The target is a phage protein: MAVPDEPPNDPITASLLNAFRNTCRGRRYIAGAAGAFPMRLSAREISDWLEAHPLPLPRRYVDEVMFALDDVALAKDEE

The starting nanobody, numbered sequentially along its chain: EVQLLESGGGEVQPGGSLRLSCAASGFTISIDLMHWYRQAPGKQREWVSTIIGSGSTFYASSVKGRFTISRDNAKNTLYLQMSSLRAEDTAVYYCAKLEVSPSGDYPTYYWGQGTLVTVKP

Co-folded model of the target and the binder:
């Protein structure tokens, strides 16, 4: 498929993507000579959102998925 | 360009097994979130399983203990081993790659064309 589709609409996927998007609102950036670079999300940033918006999933599970999403989000084309 | 090609679907009796494959090109599956989803007729596409870059695996409660997601990084191929199949597992199965940005605002899924699994009554 050349054109990507919309995200799936199941409740678990929607909840995790929503948690990720809102945690990203607090993403910190480091300013340098070549511009601003995004910092990786920390467990603290994730915890801040989840304390107010608990998910019906084990917390370790959510943490692993959120960090993996962040790895993908920050994986720029390095080649 | 990102391409995903599923195979291995077919007809099987209840209690049977199938192994689905998803050949990936245009990216390296070992560093991505790779997913299996399924869609039964008349229903929404449903998450089945995910494998992440670290190798950790996750499953929907409906398939946990029966399905196993894995990958072969040398072949850039994702697998779903399905066992103890039931009639309710009948669906078109899709592999998917998820991309997200640092803002998280526009998640994008890349899908294969799907492979049909039919579990006969």
């Amino acid at each position: 498929m050349a054109v990507p589709d919309e995200p799936p609409n199941d409740p678990i996927t929607a909840s995790l993507l929503n948690a990720f998007r809102n945690t990203c609102r607090g993403r910190r950036y480091i300013a340098g000579a070549a511009g601003a670079f995004p910092m990786r999300l920390s467990a603290r940033e994730i915890s801040d959102w989840l304390e107010a918006h608990p998910l019906p999933l084990p917390r370790r599970y959510v943490d692993e998925v959120m960090f993996a999403l962040d790895d993908v989000a920050l994986a720029k084309d390095e080649e | 360009e990102v391409q995903l090609l599923e195979s291995g679907g077919g007809e099987v009796q209840p209690g049977g097994s199938l192994r689905l494959s998803c050949a990936a090109s245009g990216f390296t599956i070992s560093i991505d979130l790779m997913h299996w989803y399924r869609q039964a007729p008349g229903k929404q596409r449903e998450w089945v399983s995910t494998i992440i870059g670290s190798g950790s695996t996750f499953y929907a409660s409906s398939v946990k203990g029966r399905f196993t997601i894995s990958r072969d990084n040398a072949k850039n191929t994702l697998y779903l081993q399905m066992s103890s199949l039931r009639a309710e597992d009948t669906a078109v199965y899709y592999c998917a790659k998820l991309e997200v940005s640092p803002s998280g605002d526009y998640p994008t899924y890349y899908w294969g064309q799907g492979t049909l699994v039919t579990v006969k009554p």

All structures and binding effects here come from computation, not from experiment.

## Variant 1

In the binder's CDR3, V100 rests against target F20, L69, V72 and A73. What does V to L at position 100 do?

Prediction: The substitution is neutral by the score, and the starting design stays. Leucine meets the same residues, so this hydrophobic patch seems to accept an extra carbon without rewarding it.

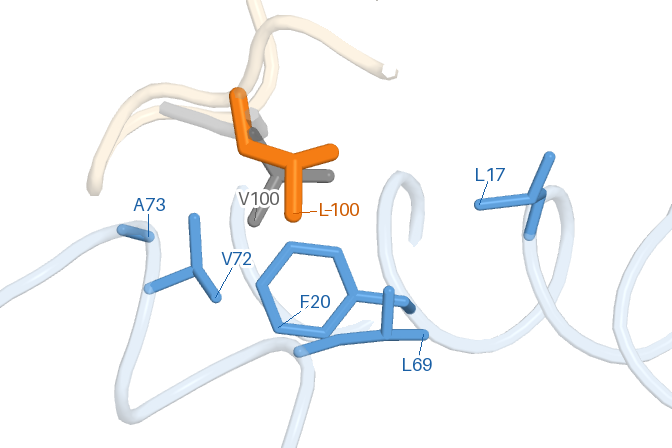
V to L at position 100, with the old side chain gray, the new one orange, and target F20, L69, V72 and A73 blue. Dashes in these pictures mark polar contacts in a single prediction; the text counts only contacts that most of the models share.

## Variant 2

Binder Y109, in CDR3, lies against target P7 and P8. How does Y to V at position 109 fare?

Prediction: The predicted effect is positive, making this the best design so far. Valine contacts target D5 and P7, and a new backbone-to-backbone hydrogen bond with D5 may explain the gain.

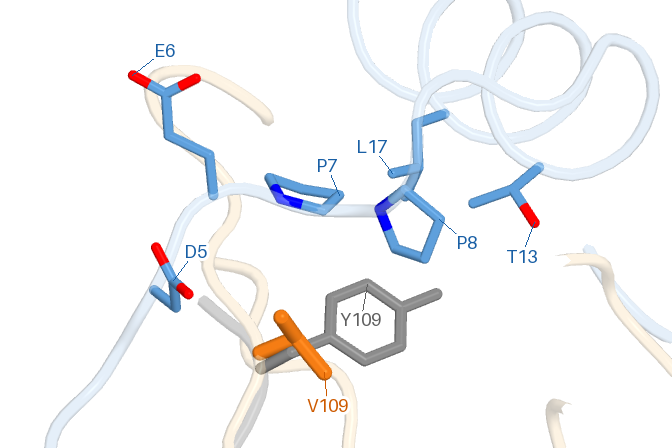
Y to V at position 109, beside target D5, P7 and P8.

## Variant 3

Binder I31 (CDR1) grazes target V72, while F58 (CDR2) meets target Y61, E64 and V65. What follows from I to V at position 31 with F to Y at position 58?

Prediction: The pair is inferior by the score. V31 has no stable contact, and Y58 hydrogen-bonds to target E64 but leaves V65. Losing the backbone bond to target D5 may contribute.

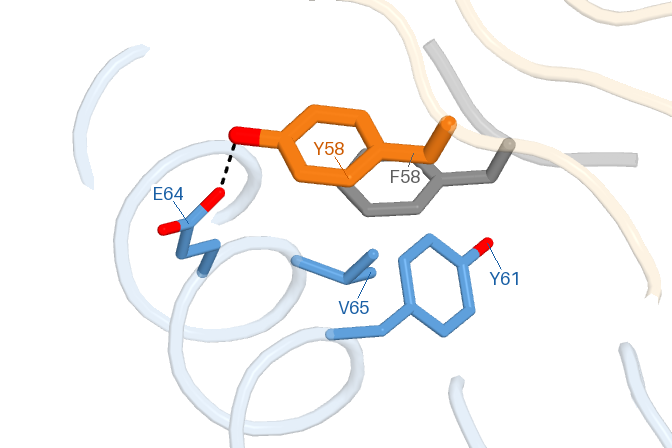
F to Y at position 58, beside target Y61, E64 and V65.

## Variant 4

Binder L33 touches target A68, L69 and V72; L98 touches target L17; and P102 meets target R27, P38, A73 and D77. What about L to F at position 33, L to V at position 98 and P to Y at position 102?

Prediction: The set is predicted to be strongly deleterious. No reliable binding arrangement emerges, so contacts cannot identify the cause.

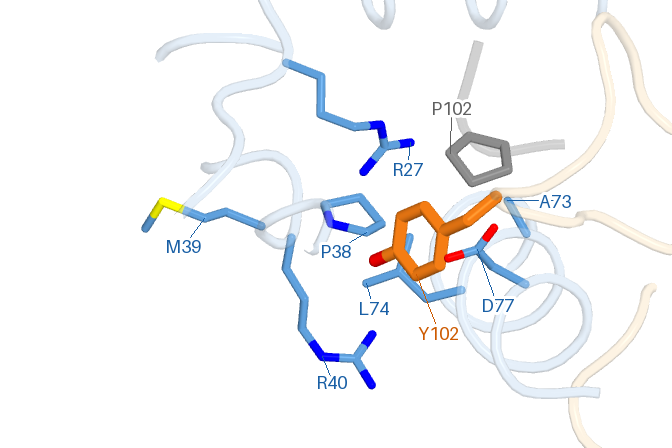
P to Y at position 102, overlaid on the earlier pose near target R27, P38 and A73.

## Variant 5

Binder D32 brushes target V72, P107 contacts target P7 and L17, and V109 bonds to the target D5 backbone. What results from D to A at position 32, P to V at position 107 and V to Y at position 109?

Prediction: This variant is superior by the score, and all three substitutions carry forward. The binder shifts: its L33 moves from the target helix around L69 to I12, and binder H35 and Y109 reach target D10, the tyrosine by a hydrogen bond. A32 still brushes target V72, and V107 keeps target L17. Shedding a negative charge may suit this acidic target, but no substitution can be credited alone.

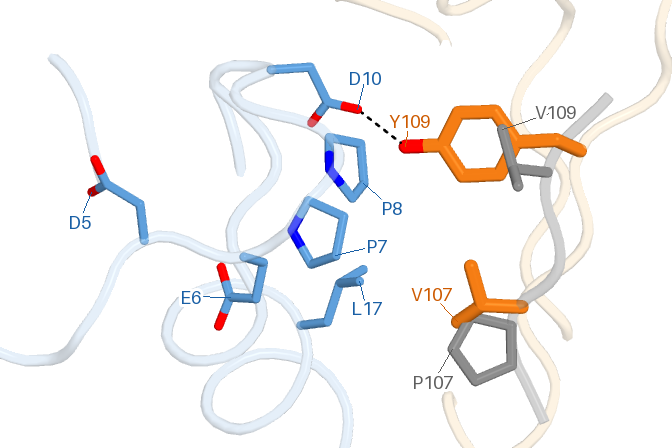
V to Y at position 109 and P to V at position 107, near target D5, D10 and L17.

## Variant 6

Binder V107 now sits against target L17. What does V to F at position 107 do?

Prediction: The predicted effect is strongly negative, and the complex cannot be modelled with confidence. The ring may be too bulky for the space beside this target helix.

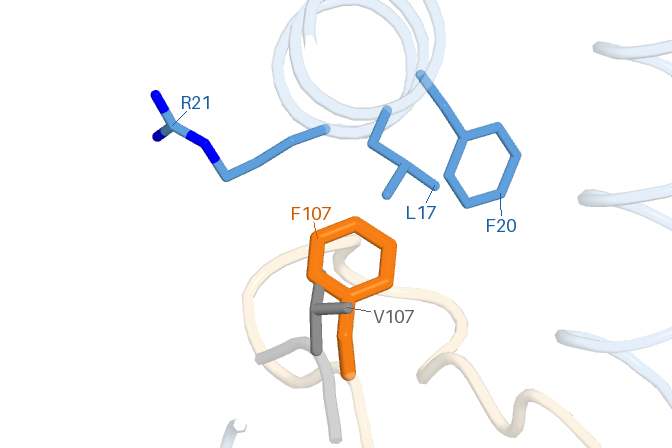
V to F at position 107, near target L17, F20 and R21.

## Variant 7

Binder Y109 hydrogen-bonds to target D10. How does Y to W at position 109 compare?

Prediction: It is predicted to be harmful. Tryptophan lies against target P7, P8 and T13, while binder positions 35 and 109 both lose target D10. In this pose, the tyrosine hydroxyl seems worth more than a larger ring.

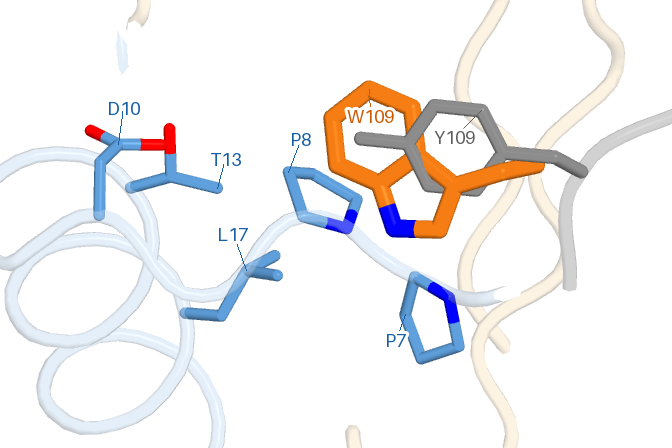
Y to W at position 109, among target P7, P8, D10 and T13.

## Variant 8

Binder A32, in CDR1, only skims target V72. What happens with A to G at position 32?

Prediction: Glycine is inferior by the score. It skims target A68 and V72, and contacts with target D10 and P11 are lost elsewhere. Extra flexibility in CDR1 may unsettle the fit.

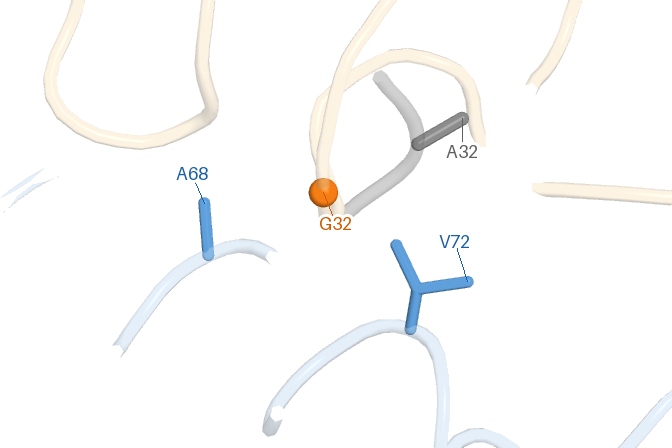
A to G at position 32, near target A68 and V72.

## Variant 9

Binder T50 and F58, in CDR2, both touch target P11. What comes of T to I at position 50 with F to L at position 58?

Prediction: The predicted effect is negative. The binder shifts, leaving I50 without a lasting partner and L58 against target Y61. The original pair probably fits the target's P11 loop more closely.

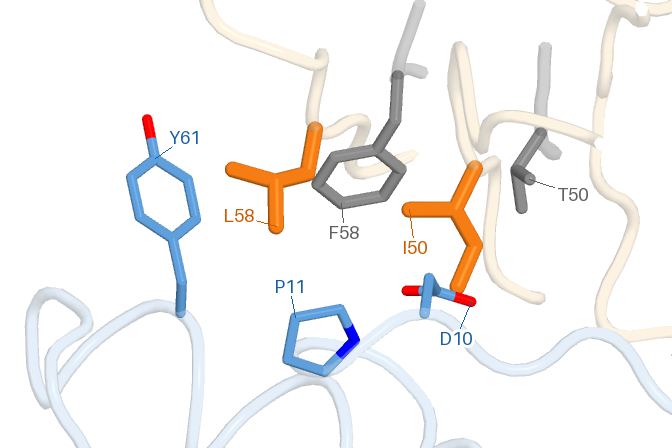
F to L at position 58 and T to I at position 50, near target D10, P11 and Y61.

## Variant 10

Binder G26 lightly touches target E78, with which binder K97 forms a salt bridge. How do G to N at position 26 and K to Y at position 97 fare?

Prediction: Together they are predicted to be deleterious. In a shifted pose, N26 has no stable contact and Y97 just reaches target V72. The lost charge pairing is a likely cost.

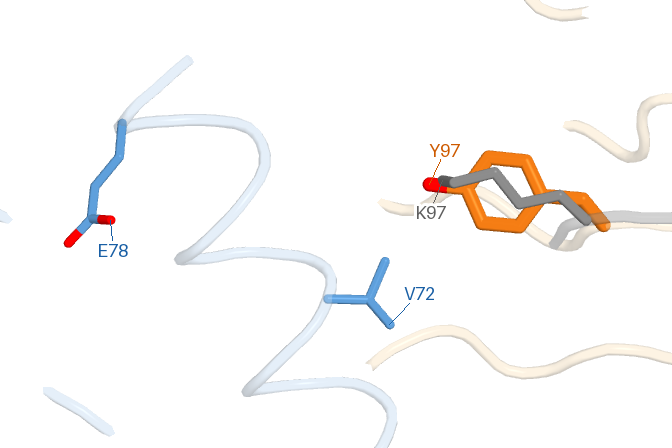
K to Y at position 97, near target V72 and E78.

## Variant 11

Binder I52 lies against target E64 and A68, and F58 against target P11. What about I to T at position 52 with F to Y at position 58?

Prediction: The variant is far inferior by the score. T52 keeps only target A68, and Y58 gains a hydrogen bond to target E64 as binder S54 loses one. That exchange probably cannot repay the reduced nonpolar contact.

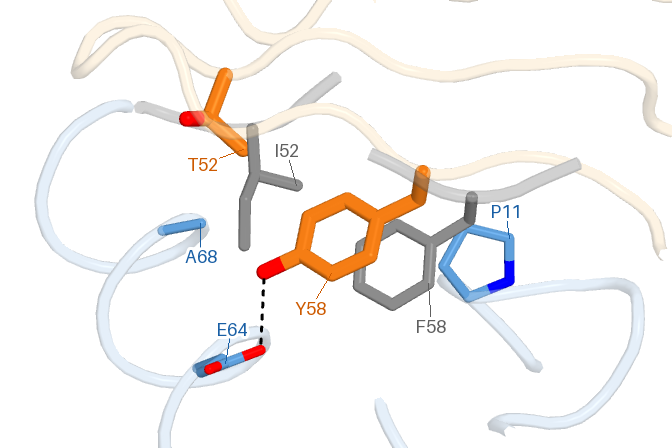
F to Y at position 58 and I to T at position 52, near target P11, E64 and A68.

## Variant 12

In CDR3, binder E99 sits near target E78, and S101 grazes target F20 and A73. What follows from E to S at position 99 with S to D at position 101?

Prediction: The pair is predicted to be beneficial and gives the best design so far. S99 hydrogen-bonds to target D77, while D101 keeps the same light contacts. Binder K97 gains a salt bridge to target D77, and binder G26 a backbone bond to target E78. Relief of like-charge repulsion is plausible, although neither substitution is tested alone.

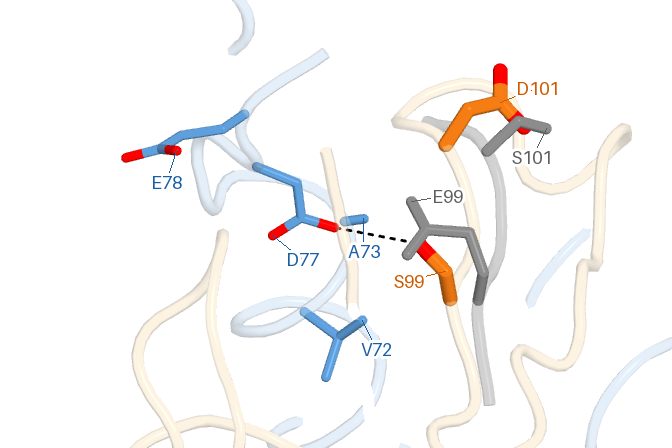
E to S at position 99 and S to D at position 101, near target A73, D77 and E78.

## Variant 13

Binder I31 skims target D71, V72 and A75, while S54 and Y109 hydrogen-bond to target E64 and D10, respectively. What results from I to Y at position 31, S to F at position 54 and Y to Q at position 109?

Prediction: The predicted effect is sharply negative. Y31 grazes target V72, F54 finds no regular partner, and Q109 only brushes target V3, P4 and E6. Losing both hydrogen bonds probably matters.

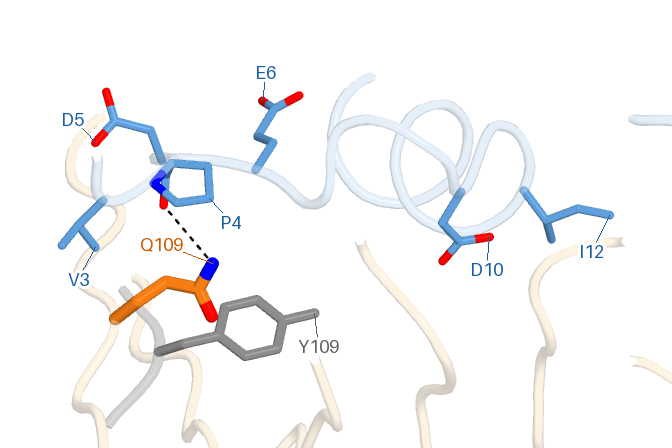
Y to Q at position 109, near target V3, P4, E6 and D10.

## Variant 14

Binder I31 makes those same glancing contacts, and Y106 brushes target M1. What do I to L at position 31 and Y to M at position 106 do?

Prediction: They are predicted to be very harmful. L31 grazes only target V72, and M106 has no persistent contact. These small local changes explain little, though contacts with target D10, D77 and E78 are lost elsewhere.

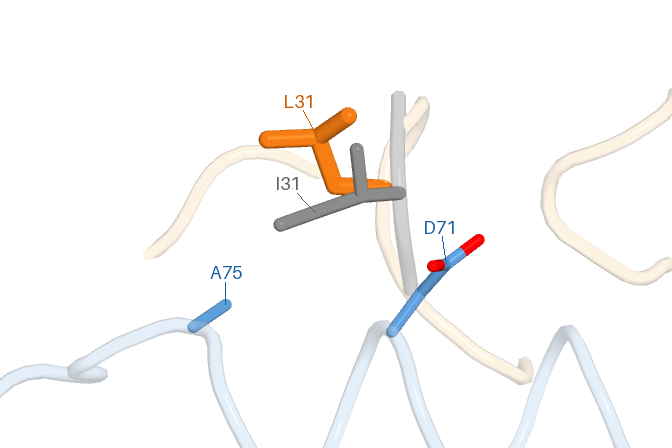
I to L at position 31, near target D71 and A75.

## Variant 15

Binder P102 meets target R27, P38 and A73, bonding to R27 through its backbone, while S103 skims target R21 and C24. How do P to W at position 102 and S to I at position 103 compare?

Prediction: The pair is inferior by the score. The contacts persist and tryptophan adds target Y29, so they do not explain the result. Proline's rigidity may help shape CDR3.

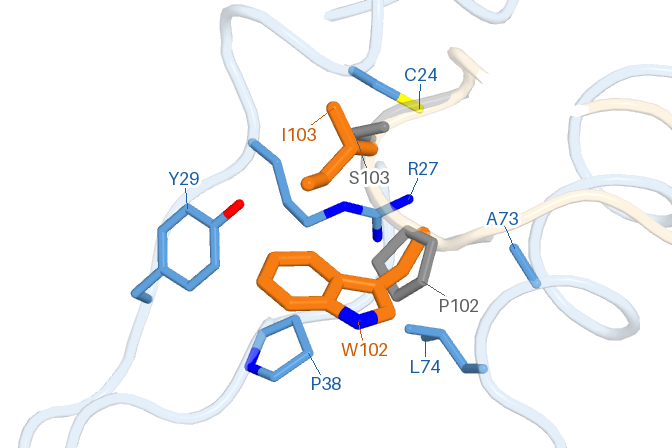
P to W at position 102 and S to I at position 103, near target C24, R27, Y29 and P38.

## Variant 16

Binder I29 has no stable target contact, V107 touches target P4 and L17, and Y109 bonds to target D10. What comes of I to L at position 29, V to I at position 107 and Y to F at position 109?

Prediction: The set is predicted to be highly deleterious. The pose moves, L29 stays unengaged, I107 keeps target L17, and F109 meets target P7, P8 and L17. Phenylalanine lacks the hydroxyl that bonds to target D10, a likely contributor.

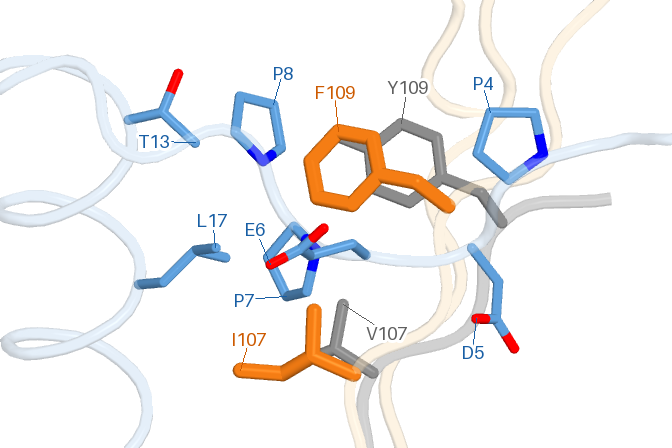
Y to F at position 109 and V to I at position 107, near target P4, P7, P8 and L17.

## Variant 17

Binder L33 contacts target I12, and T50 contacts target P11. What happens with L to A at position 33 and T to F at position 50?

Prediction: The predicted effect is large and negative. The binder shifts, A33 just reaches target V72, and F50 finds no lasting contact. Shrinking one side chain while enlarging the other may spoil the fit around target P11 and I12.

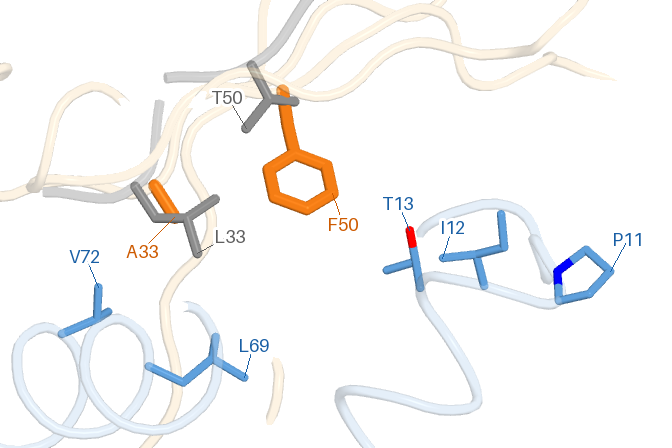
T to F at position 50 and L to A at position 33, near target P11, I12 and V72.

## Variant 18

In CDR3, binder L98 rests on target I12, and D105 on target R21. What about L to Q at position 98 with D to A at position 105?

Prediction: By the score, this variant is far inferior. The pose changes, with Q98 grazing target L17, L69 and V72, and A105 grazing target R21. Lost hydrophobic contact and lost charge attraction may both contribute.

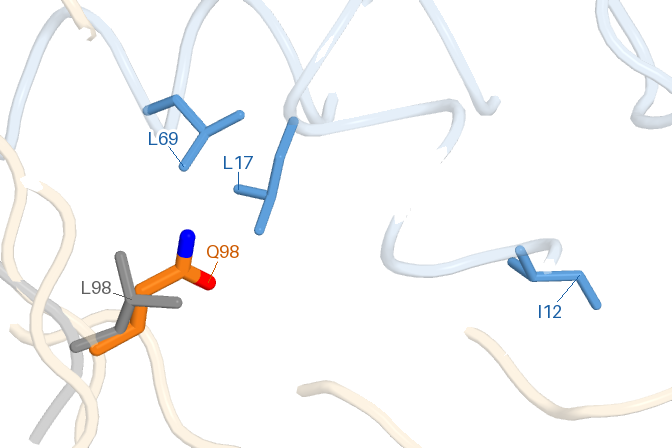
L to Q at position 98, near target I12, L17 and L69.

## What the predictions favor

Variant 12 is the best overall, far superior to the start by the score. It differs from the start in carrying A32, S99, D101 and V107: EVQLLESGGGEVQPGGSLRLSCAASGFTISIALMHWYRQAPGKQREWVSTIIGSGSTFYASSVKGRFTISRDNAKNTLYLQMSSLRAEDTAVYYCAKLSVDPSGDYVTYYWGQGTLVTVKP

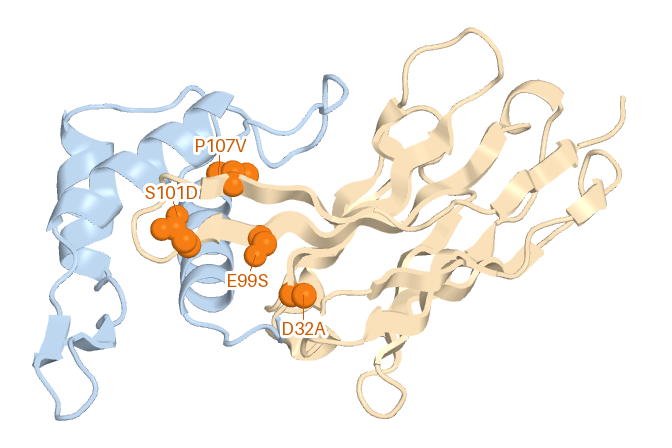
The final complex, with the target pale blue, the binder pale orange, and side chains that differ from the start as orange spheres.

The predictions favor nonpolar binder side chains of moderate size: L33 and L98 against target I12, I52 against target A68, valine or leucine at 100 against target F20 and A73, and V107 against target L17. Binder W47, T50 and F58 cover target P11, while P102 sits by target R27.

The target's acidic residues appear to want polar or positive partners: binder Y37 and Y109 for target D10, S54 and S56 for target E64, and K97 and S99 for target D77.

Single substitutions argue against glycine at binder position 32, phenylalanine at 107 and tryptophan at 109. Combined substitutions suggest, less certainly, avoiding an acid at 99, tyrosine at 58, and large rings at 33, 50, 54 or 102.